The target is a thioesterase family protein.

Target sequence: MAHEFTYTRRVEFADTDAAGVAHFASFFRFMEEAEHAFYRSLGSSAYRIEEDRVEGMPRVSVSCDYLSPVRYDDELAVHIVVREKTAKAIGYEVRFDRLGGAEPVTVARGAMKVVHVTRGHGVRDWTVTELPAALLERIEVAPEPDPGPRHGGAA

Starting nanobody (VHH), numbered sequentially along the chain: QVQLQESGGGLVQPGGSLRLSCAASGFTISNFLLSWVRQAPGEGREWVSVIAGDTGTTYYVDSVKGRFTIARDNVKNTLYLLMDSLKSDDTAVYYCAKIRGGMSSSGRYYWGQGTQVTVSS

The two are predicted to dock like this:
């Protein structure tokens, strides 16, 4: 059962504003990239065209709090954690760490909720439906956090 | 349940080499950011190296660049630190660390038990 995943990517020129700083809206795209990488790691996909239907995983809510700027050419680790799961929806917490030195630095925190939808070919409207079997069977809500790792007592 | 078990430490002379291992269970190492962190007696923890699980991209603290190599074996689910040209300043307990999801300040990383590296001068 899977409940967390880390996706790594570089900040590209297209992600930045005129000052070379990642635009605030780019972080929502980074969240989506991490989510889709997670589904791929489970043998699934966020968007599928089947013989009898089309399936998608639209976001129904998203938020992000920004702690420090991220610039062109920085490397980001995007950590997602499953906080909510129903038969039809998944909710995530998200953490963004800038890499480059030996110690990762948290630069932003976010959340997103997605639902599974399907429609028939030629049908305009989407219906919220049960998650694909791969996700329903393989994704779990993250267990309660341990008290925090403490090695040998005092480090 | 995430478990990390370090091994391969020991006593070595300056200029010597060691390979540290971190056997991981309860997660797939290629899905996460993994680190080596060390703590010398009476000092705080110092981050030594990081590897991004998905890309294999590596980072090092300046004091070990060119001497240490972080590596992994995805089949054995094991992280390594290859340490060459060891100096007395490298004497410390070495820990592997796995990034931990969630926003709790106390729960940012899982840690192993550590392995002692002693470089006698």
């Amino acid at each position: 059962m899977a409940h967390e995943f880390t996706y790594t990517r570089r900040v590209e020129f297209a992600d930045t504003d005129a000052a070379g700083v990642a635009h605030f809206a780019s972080f929502f795209r980074f969240m989506e990239e991490a989510e889709h990488a997670f589904y791929r790691s489970l043998g699934s996909s966020a968007y599928r065209i089947e013989e009898d239907r089309v399936e998608g995983m639209p976001r129904v809510s998203v938020s992000c709090d920004y702690l420090s700027p991220v610039r062109y050419d920085d490397e980001l680790a995007v950590h997602i954690v499953v906080r909510e799961k129903t038969a039809k929806a998944i909710g995530y917490e998200v953490r963004f760490d800038r890499l480059g030195g030996a110690e990762p630095v948290t630069v932003a925190r976010g959340a997103m909720k997605v639902v599974h939808v399907t429609r028939g070919h030629g049908v305009r409207d989407w219906t919220v439906t049960e998650l694909p079997a791969a996700l329903l069977e393989r994704i779990e809500v993250a267990p309660e956090p341990d008290p925090g790792p403490r090695h040998g007592g005092a480090a | 349940q995430v478990q990390l078990q370090e091994s391969g430490g020991g006593l070595v002379q300056p200029g010597g080499s060691l390979r540290l291992s971190c056997a991981a269970s309860g997660f797939t190492i290629s899905n996460f950011l993994l680190s080596w962190v060390r703590q010398a007696p009476g000092e705080g923890r110092e981050w030594v190296s990081v590897i991004a699980g998905d890309t294999g991209t590596t980072y090092y603290v300046d004091s070990v660049k060119g001497r240490f190599t972080i590596a992994r074996d995805n089949v054995k689910n094991t992280l390594y630190l290859l340490m060459d040209s060891l100096k007395s300043d490298d004497t410390a307990v070495y820990y592997c660390a796995k990034i931990r999801g969630g926003m709790s300040s106390s729960g940012r990383y899982y840690w192993g038990q550590g392995t002692q590296v002693t470089v006698s001068s």

All structures, and all judgements of whether an edit strengthens, weakens or maintains binding, are computed rather than measured.

## Step 1: M103Y

The predicted effect of M103Y on binding, judged against the starting design, is an improvement. In the binder's CDR3 loop, Met103 only grazes target Arg83, Glu93 and Arg95, whereas Tyr103 rests against target Glu93 and Arg109. A flat, rigid ring probably suits the long side chains of these charged residues better than flexible methionine does. The variant becomes the running best.

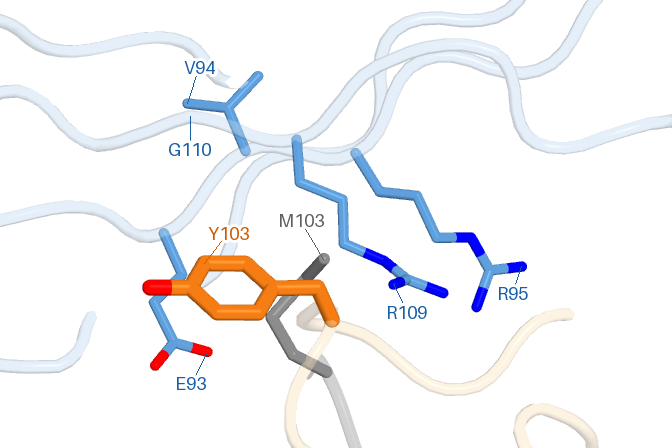
M103Y beside target Glu93, Arg95 and Arg109, with the old side chain in gray, the new one in orange and target residues in blue. Only one of the repeated predictions is pictured each time, with dashes for its possible hydrogen bonds; the text follows the consensus of the predictions, so the two can differ.

## Step 2: D54N

Introduced into the binder, D54N gives a predicted affinity that is compromised. Asp54 in CDR2 lies against target Tyr7 and Thr8 and hydrogen-bonds to both the backbone and the side chain of Thr8. The neutral Asn54 keeps both bonds but loses the packing against Thr8, and binder Val50 loses contact with target Pro104.

New hydrogen bonds also appear, from binder Thr55, Gly102 and Tyr103 to target Thr8, Arg95 and Gly110, respectively, so the contacts do not readily explain the decline. Asp54 is retained.

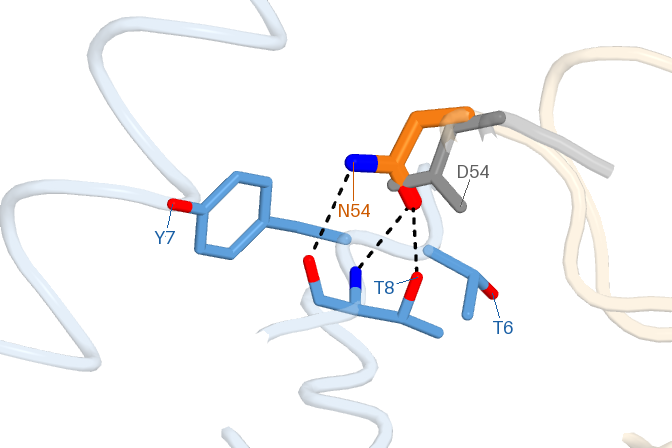
D54N beside target Thr6, Tyr7 and Thr8.

## Step 3: T57S and G107R

Binding to the target under T57S and G107R is predicted to improve. Binder Thr57 in CDR2 has no stable contact, while Ser57 just reaches target Glu75. In CDR3, Gly107 brushes target Ala155, and Arg107 instead brushes target Asp146. The backbone of binder Gly102 gains a hydrogen bond to target Arg95.

That bond, or a positive charge near the acidic Asp146, may account for the gain, but the two edits cannot be separated. Both enter the running best.

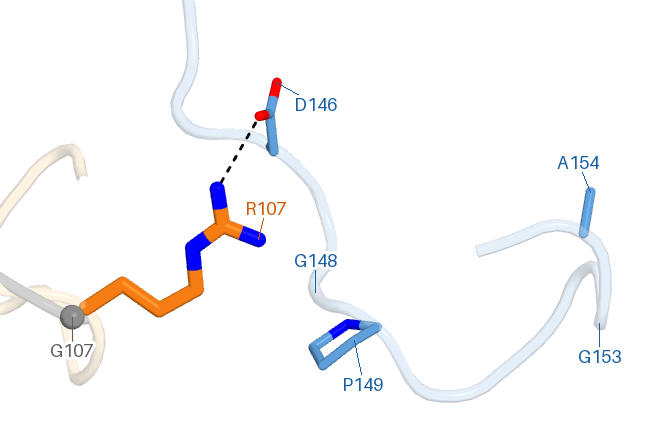
G107R beside target Asp146, Gly148 and Pro149.

## Step 4: G101Y

Judged against the running best, the computed effect of G101Y on binding is about neutral. Gly101 in CDR3 forms a backbone hydrogen bond to target Glu4. Tyr101 instead lies across target His79, Val81 and Arg95, hydrogen-bonds to His79, and bonds through its backbone to target Arg83.

The binder shifts on the target. Its Leu33, Ser57 and Arg100 gain contacts, while its Val50, Val61 and Ile99 part from target Pro104, Ala102 and His79, respectively. Gains and losses appear to cancel, and Gly101 stays.

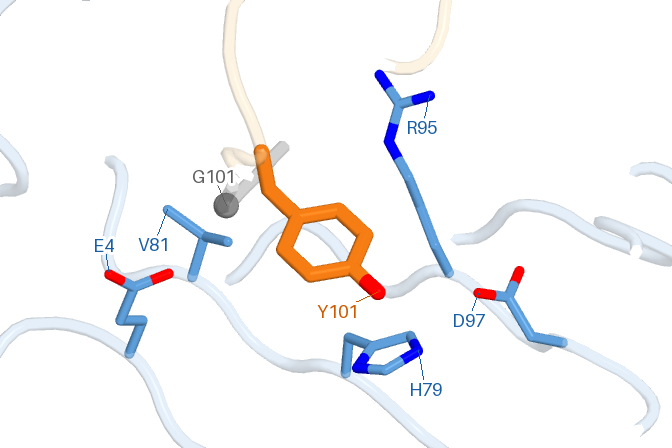
G101Y beside target Glu4, His79, Val81 and Arg95.

## Step 5: L33P and R107L

Introduced together, L33P and R107L give a modelled affinity that is severely compromised. In the running best, Leu33 of CDR1 sits against a largely nonpolar patch formed by target His79, Leu99 and Pro104, and binder Arg107 lightly contacts target Asp146. The variant cannot be placed reliably on the target, so its contacts are unknown.

Proline may fail to fill the patch or may distort the backbone, while leucine at 107 removes a charge near Asp146. Either could contribute, and neither is kept.

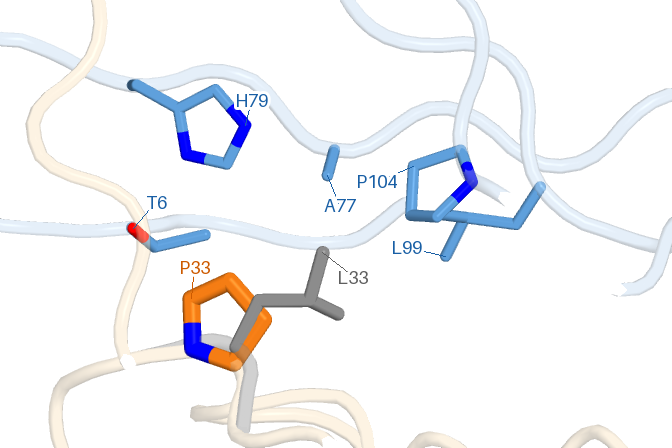
L33P, with the variant overlaid on the earlier design's pose, beside target His79, Leu99 and Pro104.

## Step 6: L33M

Binding under L33M is predicted to be greatly impaired. Binder Met33 still meets target His79 and Pro104 but lacks leucine's contact with target Leu99. The backbone bond from binder Gly102 to target Arg95 also disappears.

This step isolates position 33. Methionine is hydrophobic and close to leucine in size, so the result suggests that the patch needs leucine's branched shape as well as its nonpolar character. Leu33 remains.

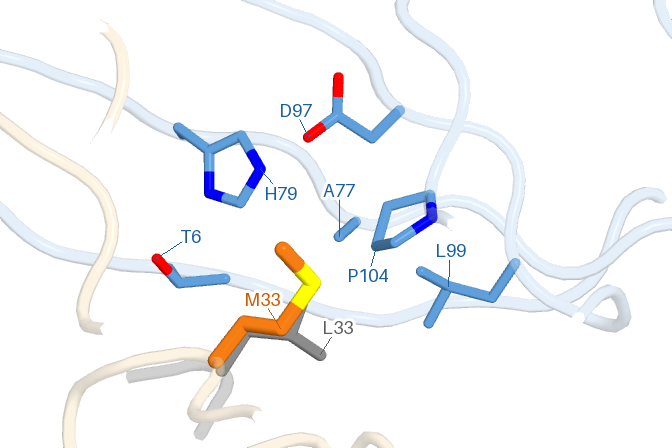
L33M beside target Ala77, His79, Leu99 and Pro104.

## Step 7: V50E and Y103W

The predicted effect of V50E with Y103W, relative to the running best, is a large reduction in binding. Glu50 in CDR2 touches target Pro104, as valine does. Binder Trp103 keeps tyrosine's contacts with target Glu93 and Arg109, adds one with Arg95, and forms hydrogen bonds with Glu93 and the Gly110 backbone. Although further bonds form elsewhere, binder Leu33 loses target His79 and Pro104, and binder Tyr59 loses its bond to target Glu75.

A carboxylate beside the nonpolar patch may outweigh the added contacts, though the bulkier tryptophan could also be responsible. Both edits are dropped.

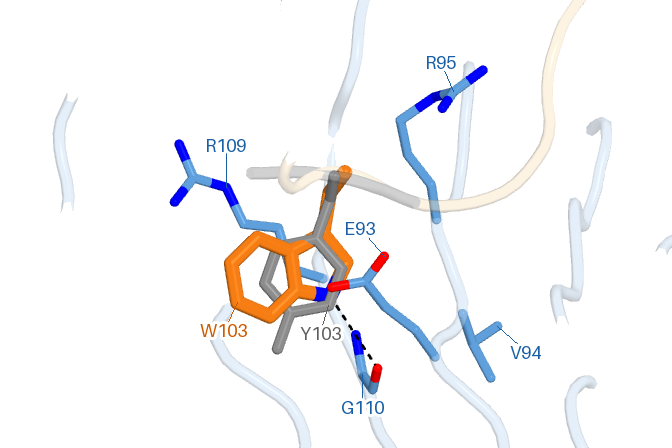
Y103W beside target Glu93, Arg95, Arg109 and Gly110.

## Step 8: N31V and L33T

Placed in CDR1, N31V and L33T give an expected affinity that is much lower. Binder Val31 keeps the contact that Asn31 makes with target Phe5 but loses the backbone-to-backbone hydrogen bond with target Thr6. Binder Thr33 only skims target Thr6, Thr8, Ala77, His79 and Leu99, where leucine fits against His79, Leu99 and Pro104.

Threonine is probably too short and polar for this patch, although the lost backbone bond may matter too. New bonds from binder Thr55 and Ser57 to target Glu75 do not compensate, and the running best is unchanged.

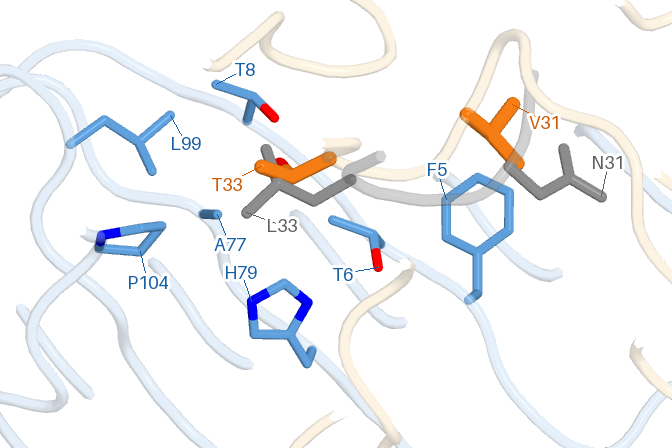
L33T and N31V beside target Phe5, Thr6, His79, Leu99 and Pro104.

## Step 9: L33Y and Y103N

Computed binding under L33Y and Y103N is strongly impaired. Binder Tyr33 keeps target Leu99 and Pro104, trades His79 for Ala77 and Asp97, and hydrogen-bonds to Asp97. Binder Asn103 makes only glancing contact with target Glu93 and Arg95, in place of the ring's packing against Glu93 and Arg109.

The binder moves, and its Phe32, Val61 and Gly101 lose their interactions with target Phe5, Ala102 and Glu4, respectively. Extra bulk at 33 and the missing ring at 103 are both plausible causes. Neither edit is carried forward.

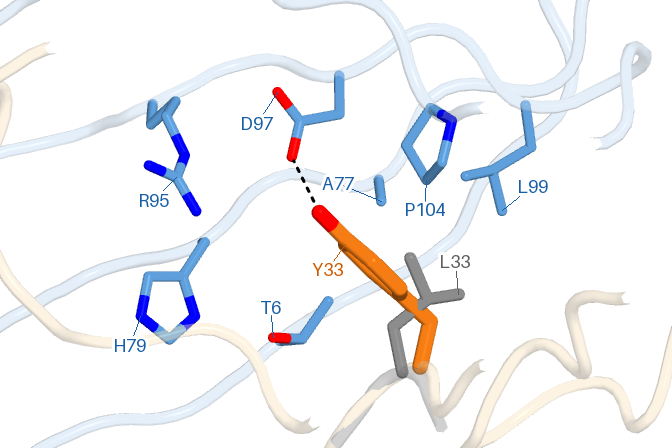
L33Y beside target Ala77, His79, Asp97, Leu99 and Pro104.

## Step 10: L33D

Against the running best, the modelled effect of L33D on binding is a steep reduction. No dependable bound arrangement emerges, so there are no new contacts to compare with those of binder Leu33 at target His79, Leu99 and Pro104.

Aspartate is branched like leucine but shorter and charged. It probably gives up the nonpolar packing and is costly to strip of water, and nearby target Asp97 may repel it. Leu33 is kept.

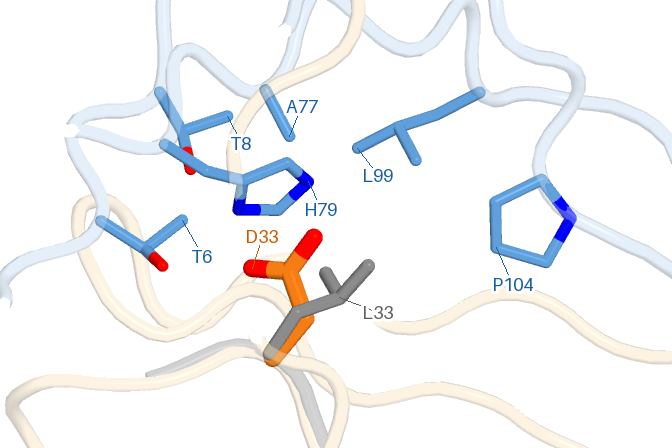
L33D, with the variant overlaid on the earlier design's pose, beside target His79, Leu99 and Pro104.

## Step 11: N31L and S57M

Introduced into the binder, N31L and S57M give a predicted affinity that is heavily compromised. Like Asn31, binder Leu31 contacts target Phe5 and pairs its backbone with target Thr6. Like Ser57, binder Met57 makes only marginal contact with target Glu75.

These unchanged contacts do not explain the loss. Both edits replace a small polar side chain with a larger hydrophobic one, and both are discarded.

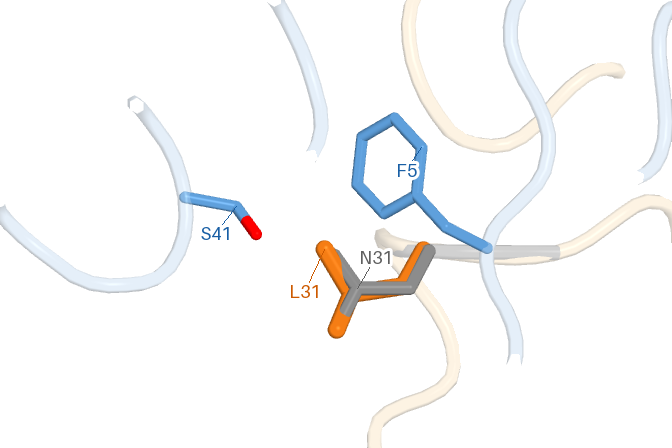
N31L beside target Phe5 and Ser41.

## Step 12: F32Y and Y103S

Binding to the target under F32Y and Y103S is expected to be far weaker. Phe32 in CDR1 lies against target Glu4 and Phe5. Tyr32 keeps Glu4 and adds a hydrogen bond to its backbone, but loses Phe5. Binder Ser103 scarcely reaches target Arg83, Glu93 and Arg109, where tyrosine rests against the latter two.

Each edit removes packing by an aromatic ring, which the new bond apparently cannot replace. Their separate shares are unknown, and neither is adopted.

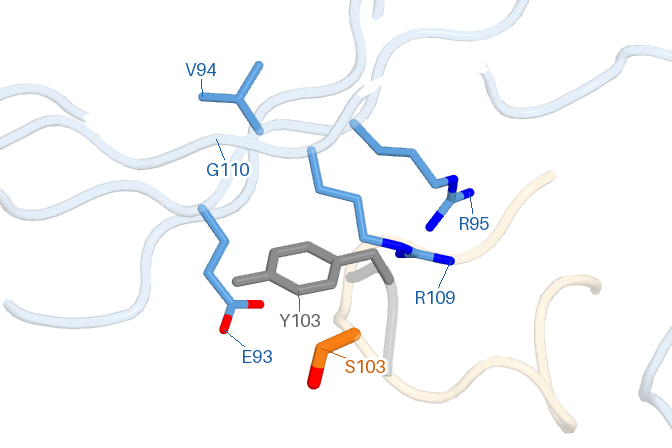
Y103S beside target Glu93, Arg95 and Arg109.

## Step 13: G101L

The predicted effect of G101L on binding, compared with the running best, is a reduction. Binder Leu101 gains contact with target Val81 and Arg95 but lacks glycine's backbone bond to target Glu4. Binder Gly102 loses its bond to target Arg95, and binder Tyr103 leaves target Glu93 and Arg109 for Pro145. Binder Ser57 gains a bond to target Glu75.

A large side chain at 101 seems to win contacts at the expense of existing ones. Tyrosine roughly breaks even, perhaps through its own hydrogen bonds, whereas leucine does not. Gly101 is retained.

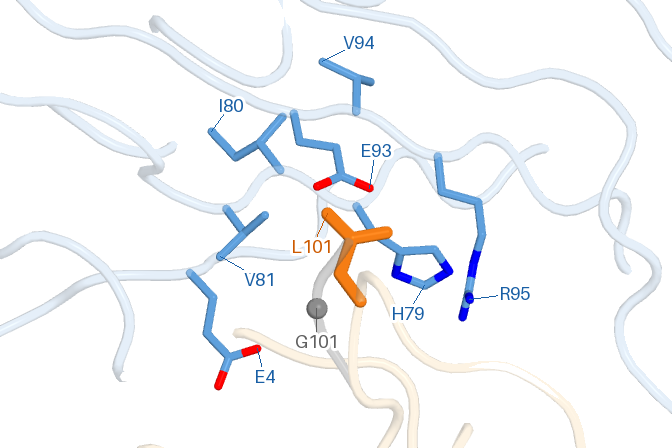
G101L beside target Glu4, Val81, Glu93 and Arg95.

## Step 14: L33D and I99E

Together, L33D and I99E give a computed affinity that is sharply lower. In the running best, Leu33 covers target His79, Leu99 and Pro104, and Ile99 of CDR3 leans on target His79 and Arg95. The variant's position on the target is too uncertain to assign contacts.

L33D alone already causes a large predicted loss, so the result shows only that glutamate at 99 does not rescue it. The running best stands.

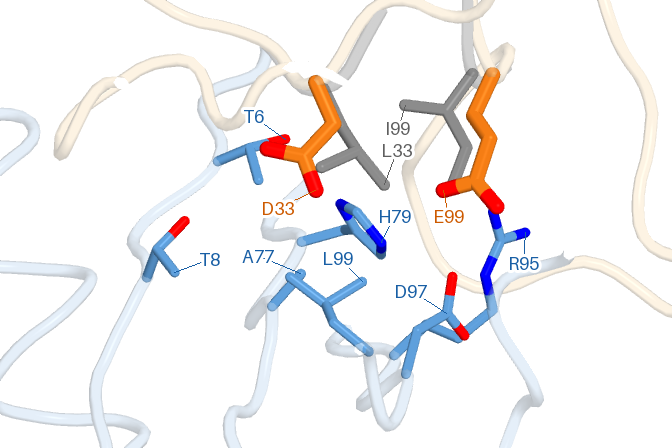
L33D and I99E, with the variant overlaid on the earlier design's pose, beside target His79, Arg95, Asp97 and Leu99.

## Step 15: I99H and Y110H

Binding under I99H and Y110H, both in CDR3, is predicted to improve. Binder His99 exchanges isoleucine's contacts with target His79 and Arg95 for one with target Pro104. Binder Tyr110 has no lasting contact, whereas His110 hydrogen-bonds to target Asp146. Binder Ser57 also gains a bond to target Glu75.

On the other side, binder Val61 loses target Ala102, and binder Arg108 approaches the similarly charged target Arg109. The new hydrogen bonds may outweigh these costs, but neither edit can be credited alone. Both are carried forward.

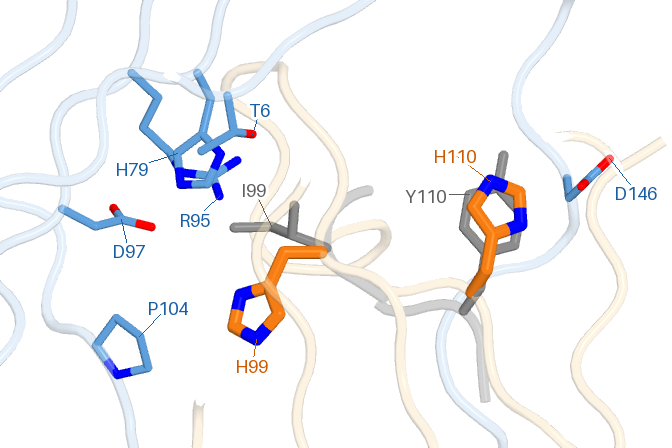
I99H and Y110H beside target His79, Arg95, Pro104 and Asp146.

## The resulting design

The best design overall carries T57S, I99H, M103Y, G107R and Y110H. It is predicted to bind far better than the starting design, and its interface is modelled with confidence.

Final sequence: QVQLQESGGGLVQPGGSLRLSCAASGFTISNFLLSWVRQAPGEGREWVSVIAGDTGSTYYVDSVKGRFTIARDNVKNTLYLLMDSLKSDDTAVYYCAKHRGGYSSSRRYHWGQGTQVTVSS

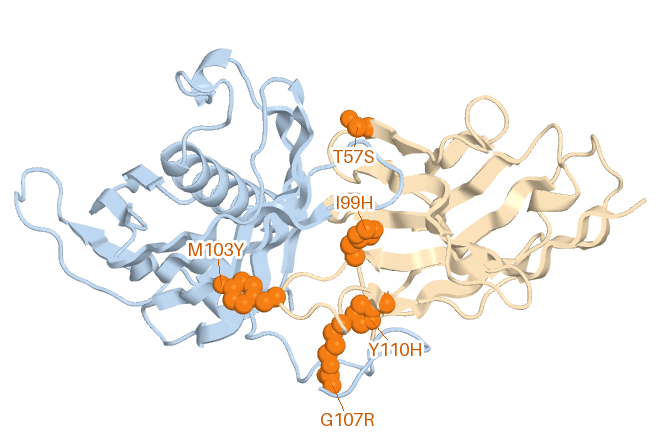
The whole final complex, with the target in pale blue, the binder in pale orange and side chains that differ from the start as orange spheres.

## What the target favors

The predictions most clearly favor leucine at binder position 33, which in the final design meets target Ala77, His79 and Leu99. Methionine and aspartate each do much worse there, as do proline, threonine and tyrosine in combination with other edits. At binder position 103, tyrosine is favored over methionine against target Glu93 and Arg109. Tryptophan, asparagine and serine appear there only in paired edits, all strongly unfavorable.

Binder position 54 does better with aspartate than asparagine beside target Thr8. Glycine suffices at 101, where its backbone bonds to target Glu4 and neither tyrosine nor leucine brings a gain. On the weaker evidence of paired edits, the predictions support keeping binder Asn31 and Phe32 along target Glu4 to Thr6, and binder Val50 against target Pro104. They likewise support binder Ser57 near target Glu75, His99 against target Pro104, and Arg107 and His110 by target Pro145 and Asp146.

The predictions argue against acidic side chains at the patch around target Leu99 and Pro104, and against edits that add hydrogen bonds or bulk while displacing existing packing.